Designing a nanobody against an (S)-ureidoglycine aminohydrolase cupin domain

The target is an (S)-ureidoglycine aminohydrolase cupin domain-containing protein from Novispirillaceae.

Target sequence: MSLPIDAVRPIDPAAVPAERFTAAPEKLAAGSGEQAVWNVFSDTTGQFHCGLWEGAVGTLRVAYTENELCVLLSGRIELADEAGAVRAFAAGDAFVIPAGFRGEWRTLEACRKIYAIFESASSSSPAAAAD

Starting nanobody, numbered sequentially: QVQLVESGGGLVQAGGSLRLSCVVSGSTFLIRSIGWYRQAPGKQRELVAAISSAGSTNYVDSVKGRFTISKDNAKKTVYLQMNSLKPEDTADYFCNLEGYTPLNLNVWGQGTQVTVSS

All structures and outcomes here are model predictions, not laboratory measurements.

The binder's F29 in CDR1 rests on target E19 and N39, while N58 in CDR2 and P102 in CDR3 hardly engage. Is F29S/N58D/P102Q predicted to outperform the starting nanobody? Yes, and it becomes the current lead. S29 hydrogen-bonds to target E19, D58 to S125, and Q102 to Y64 and K113 while lying against W53. Polar groups finding partners probably explain the gain, though no change can be credited alone.

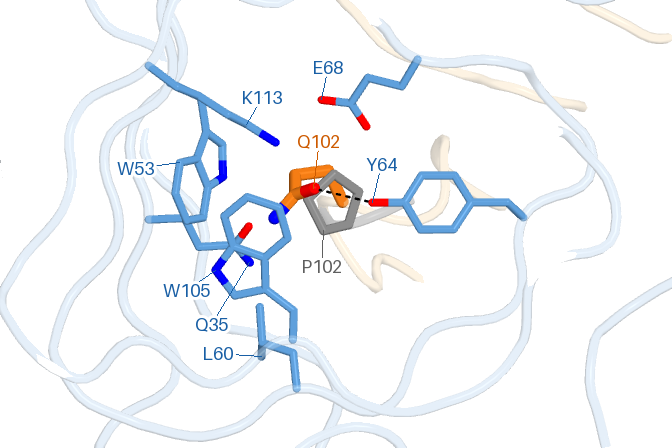
P102Q near target W53, Y64 and K113, with the old side chain gray, the new one orange and target residues blue. Each close-up shows one of several predicted models, with close polar atoms joined by dashes; the text goes by what most predictions agree on, which may be fewer bonds.

The binder's T57 in CDR2 only grazes target P126. Would T57L tighten or loosen the predicted grip? Neither, likely. Leucine finds no lasting contact, suggesting this position contributes little.

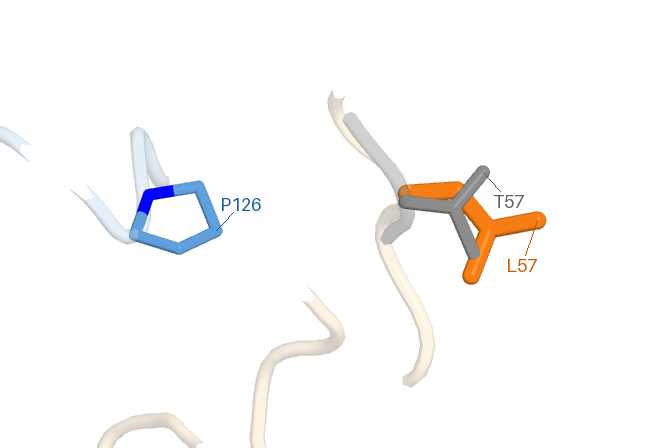
T57L beside target P126.

The binder's R32 in CDR1 forms a salt bridge with target E119 and hydrogen-bonds to T65, S125 and P126. S56 bonds to the target's A121 backbone, and N106 to its E26. Is R32Y/S56D/N106G a help, a hindrance or neither? A large hindrance, by prediction. The model cannot place this candidate reliably, so blaming the loss of those polar links is only a guess.

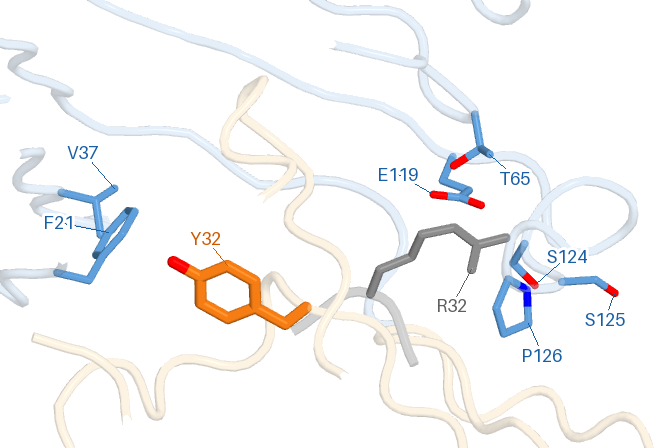
R32Y with target T65, E119 and P126.

The binder's R32 and S56 make those same links, and A50 in CDR2 sits against target P126. Is R32I/A50L/S56L expected to beat the current lead? No, it underperforms. The nanobody shifts, I32 merely rests on target E119, and both leucines make only glancing contact. Hydrocarbon side chains cannot replace a salt bridge or hydrogen bonds, which may explain the drop.

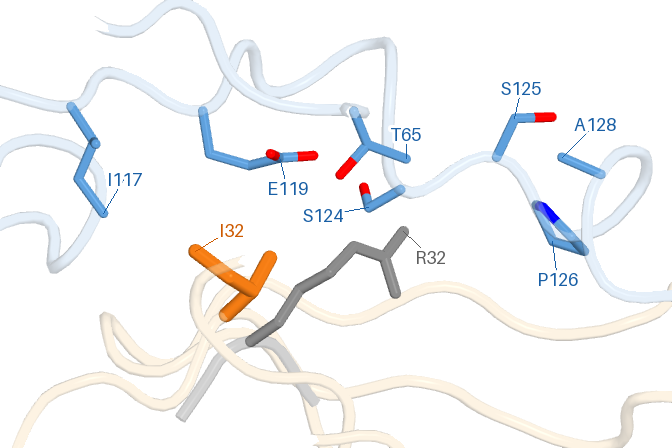
R32I with target T65, E119 and P126.

The binder's L30 in CDR1 nestles among target V37, N39, H49 and Y115, and I51 brushes P126. Y100 in CDR3 covers target H49, E66, I117 and E119, hydrogen-bonding to H49. What does L30Y/I51R/Y100S do to the modelled grip? It loosens it greatly. Y30 bonds to target E119 but keeps only H49 of its old neighbors, R51 stays peripheral, and S100 scarcely reaches the surface. Lost packing at two positions is the likely cost.

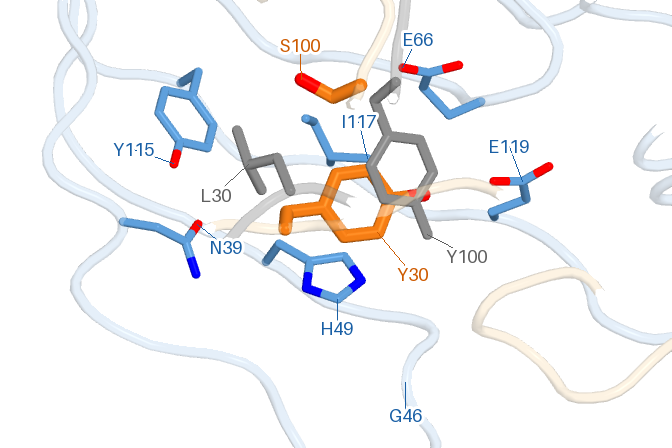
L30Y and Y100S near target H49, Y115, I117 and E119.

The binder's L30 occupies that patch, T57 is marginal, and D58 bonds to target S125 and leans on P126. What is the predicted verdict on L30F/T57W/D58Q? A major hindrance. F30 trades target V37 for I117, W57 finds no stable partner, and Q58 loses the hydrogen bond. Neighboring S29 also loses some contacts, so the larger ring may be displacing CDR1.

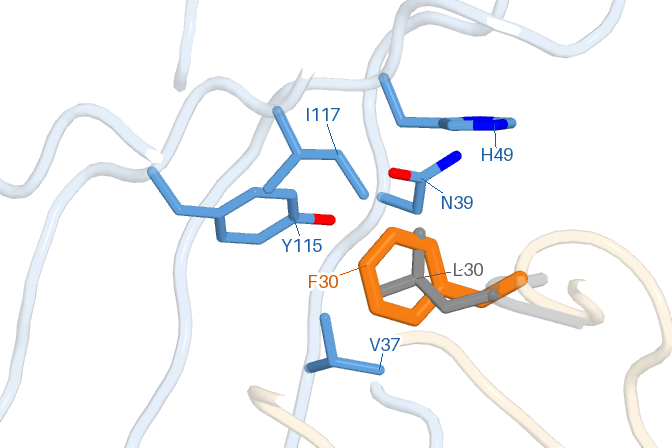
L30F among target V37, N39, H49, Y115 and I117.

The binder's S52 and D58 both touch target P126, with D58 bonded to S125, while L105 in CDR3 has no consistent contact. Does S52K/D58P/L105F come out ahead in the prediction? No, it is about level. P58 lets go, but K52 bonds to the target's S125 backbone and F105 meets its F21. Gains and losses may cancel.

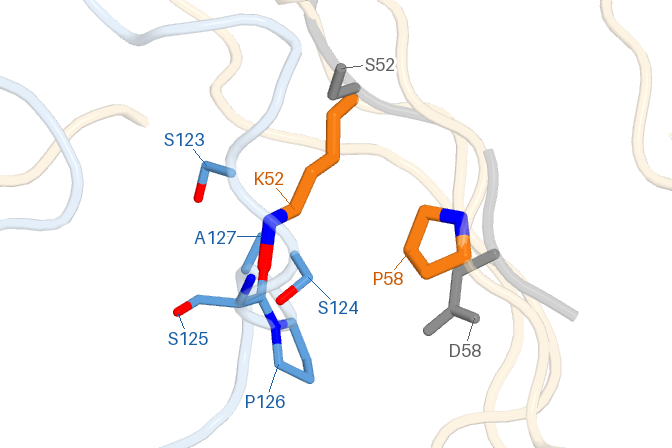
S52K and D58P along target S123 to A127.

The binder's S29 bonds to target E19, and S33 in CDR1 to the P126 backbone. L103 in CDR3 lies on target F21 and V37. Should S29L/S33T/L103F tighten or loosen the computed hold? Loosen it. L29 forfeits the E19 bonds, and T33 keeps only packing. F103 reaches target Y115 while binder L30 loses Y115 and H49, hinting that the two compete for space.

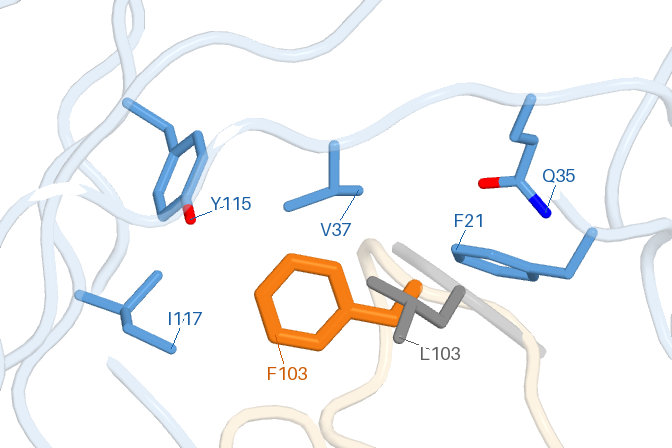
L103F with target F21, V37 and Y115.

The binder's T101 in CDR3 sits along target V62, A63 and Y64 and hydrogen-bonds to A63 and E66. Is T101A predicted to help, hinder or do neither? It helps, and joins the current lead. Alanine keeps the contact with target Y64 and its own backbone bond to E66, while binder N104 gains a bond to the target's R61 backbone. Fewer contacts at 101 do not explain the gain, though a smaller residue may let the loop settle.

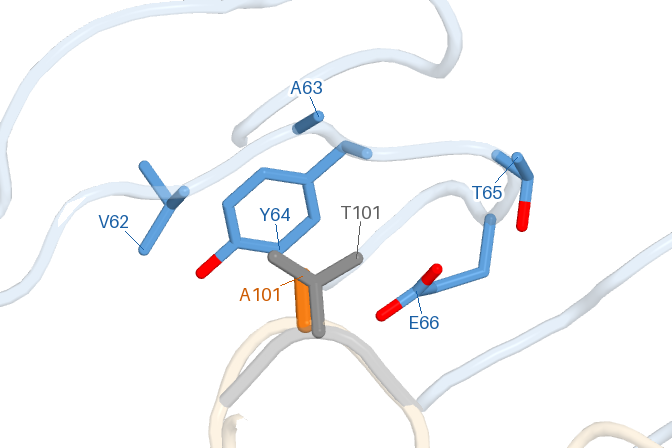
T101A beside target V62 to E66.

The binder's S29 bonds to target E19 and A50 touches P126. N104 in CDR3 lies against target A23 and K27 and bonds to the A24 and R61 backbones. Is S29H/A50V/N104V predicted to do better than the current lead? No, it does worse. H29 and V50 keep similar contacts, while V104 adds target L60 but cannot bond to R61. That loss may contribute, but the contacts give no clear cause.

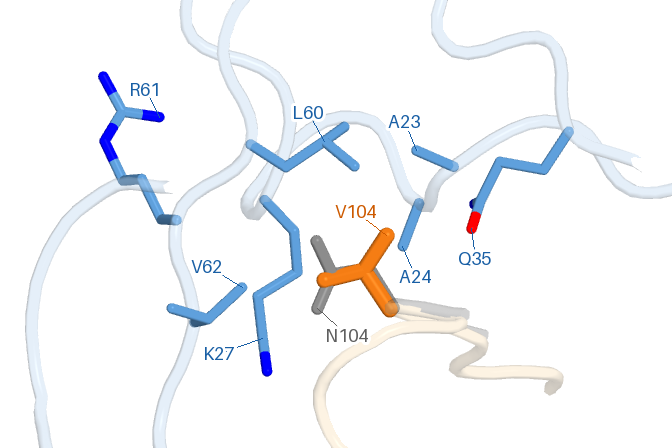
N104V with target A24, K27, L60 and R61.

The binder's S33 touches target P126, L103 covers F21 and V37, and N104 bonds to A24 and R61. Would S33V/L103F/N104F strengthen or weaken predicted binding? Probably neither. V33 stays on P126, and F104 spreads over target W53, L60 and V62, perhaps offsetting the missing R61 bond. F103 again reaches target Y115 as binder L30 loses it.

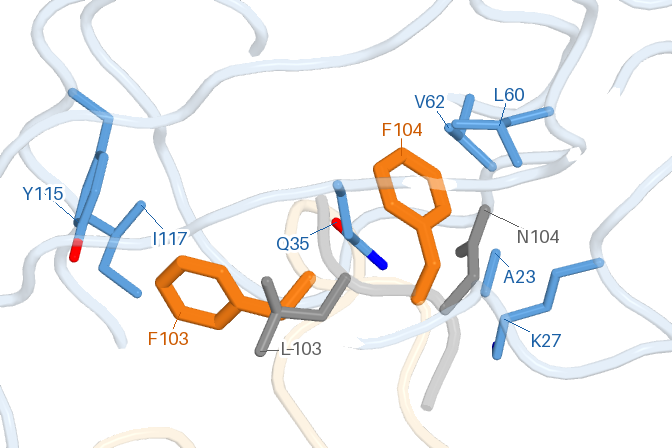
N104F and L103F near target L60, V62, Y115 and I117.

The binder's S33 rests on target P126. Does the model count S33L as a help or a hindrance? Neither, really. Leucine touches the same proline, so extra bulk seems tolerated without being useful.

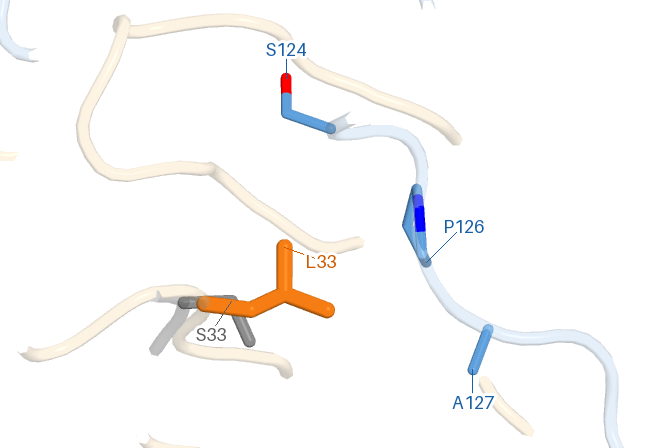
S33L beside target S124, P126 and A127.

In the current lead, binder R32 now only skims target T65 and E119, A54 in CDR2 touches A121, and L105 rests on F21. Is R32I/A54F/L105K a predicted improvement? No, it falls far behind. I32 meets target T65, F54 gains several neighbors, and K105 swaps F21 for a salt bridge with E19. Meanwhile binder L30 loses target V37 and Y115, which may outweigh the additions.

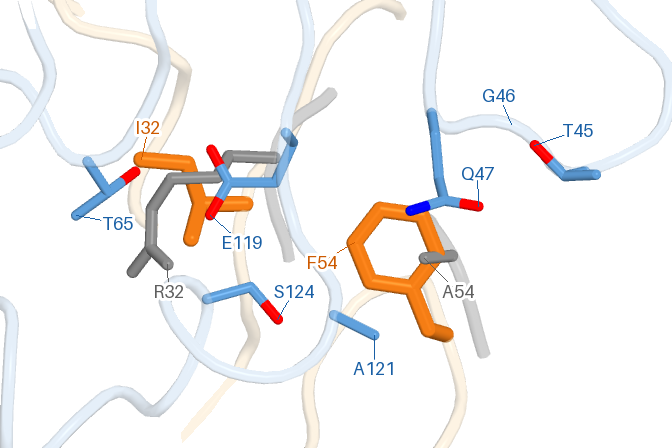
A54F and R32I near target G46, T65, E119 and A121.

The binder's S33 touches target P126, A101 meets Y64 and E66, and Q102 lies on W53 and bonds to K113. Is the expected grip tighter or looser with S33A/A101T/Q102P? Looser. A33 keeps its contact and T101 regains hydrogen bonds, but P102 loses target K113, making just a backbone bond to W53. Restoring threonine probably undoes the earlier gain, and proline may add to the cost.

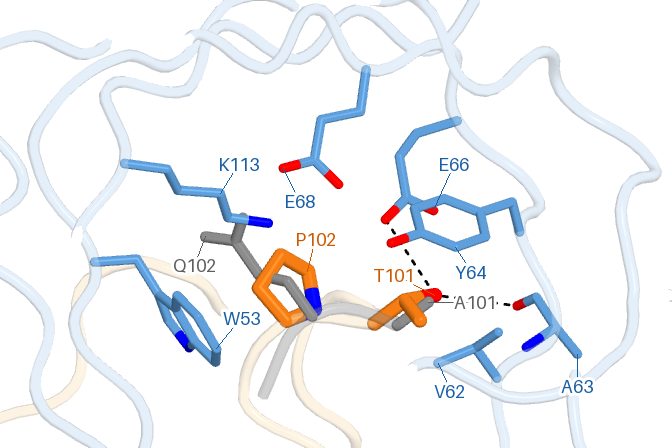
Q102P and A101T with target W53, Y64, E66 and K113.

The binder's Y100 spans target H49, E66, I117 and E119, Q102 holds W53 and K113, and L105 covers F21. How is Y100G/Q102P/L105E judged in the model? As a severe hindrance. No trustworthy bound arrangement emerges. Removing the tyrosine ring and putting a charge beside target F21 are plausible causes.

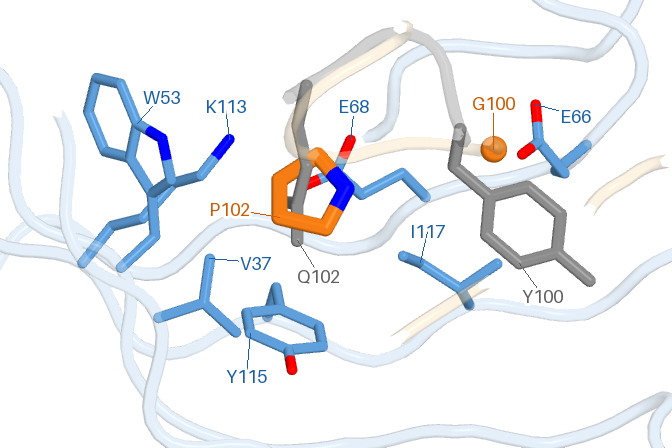
Q102P and Y100G near target W53, E66, K113 and I117.

The binder's L30 fills the patch around target V37 and Y115, while in CDR2 S52 now bonds to target S124 and S53 to the G46 backbone. Is L30Q/S52R/S53K predicted to surpass the current lead? No, it trails. Q30 bonds to target N39 and Y115 but gives up leucine's packing, and R52 and K53 lose the serines' bonds. The new polar links apparently fail to compensate.

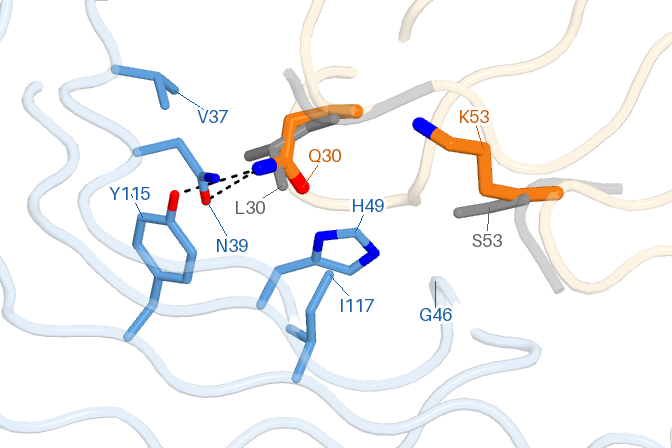
L30Q and S53K with target N39, G46 and Y115.

The binder's S33 touches target P126, L103 lies on F21 and V37, and L105 also meets F21. Would S33A/L103I/L105I tighten or loosen the predicted grip? Tighten it, and these changes are kept. A33 stays on P126 and both isoleucines touch F21, though I103 leaves V37. Binder Q1, S27 and T28 gain hydrogen bonds to target T22, R20 and E19, respectively. The isoleucines may reseat the nanobody along this strand, but no change is tested alone.

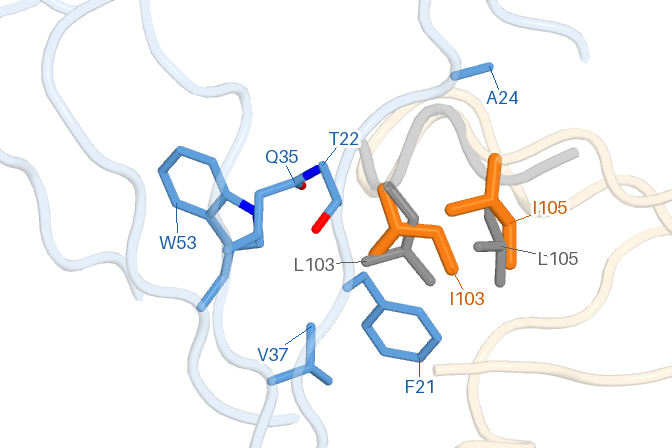
L103I and L105I near target F21, Q35 and V37.

This candidate is the best overall, carrying F29S/S33A/N58D/T101A/P102Q/L103I/L105I. It is predicted to bind far better than the starting nanobody, with moderate confidence in the modelled interface.

Final sequence: QVQLVESGGGLVQAGGSLRLSCVVSGSTSLIRAIGWYRQAPGKQRELVAAISSAGSTDYVDSVKGRFTISKDNAKKTVYLQMNSLKPEDTADYFCNLEGYAQININVWGQGTQVTVSS

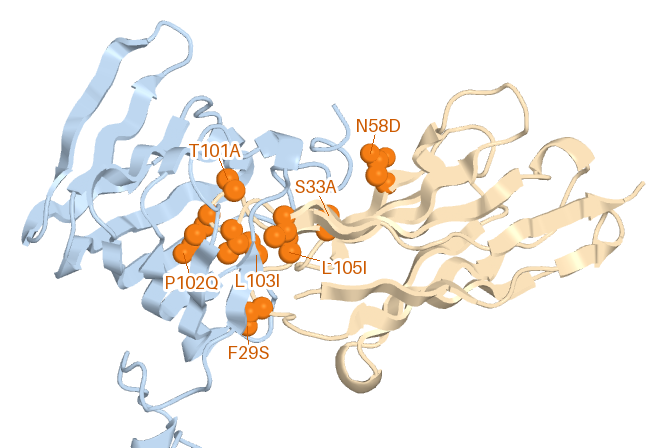
The final complex, with the target pale blue, the binder pale orange and side chains that differ from the start as orange spheres.

The predictions favor a binder with leucine at 30 against target V37, H49 and Y115, tyrosine at 100 across H49, E66, I117 and E119, and arginine at 32 near E119. Every candidate replacing one of these fares worse, though always alongside other changes. In CDR3 they favor alanine at 101, the only gain traced to a single change, glutamine at 102 by target W53 and K113, and aliphatic side chains at 103 and 105 on target F21.

Around that core, the predictions prefer modest polar residues: binder S29 for target E19, S53 and S56 for the G46 and A121 backbones, D58 for S125, and N104 for R61. Binder positions 33 and 57 each accept leucine without benefit. They argue against aromatic or polar replacements at 30, shrinking 100, returning to proline at 102, and charge at 105, although most of these warnings rest on combined changes.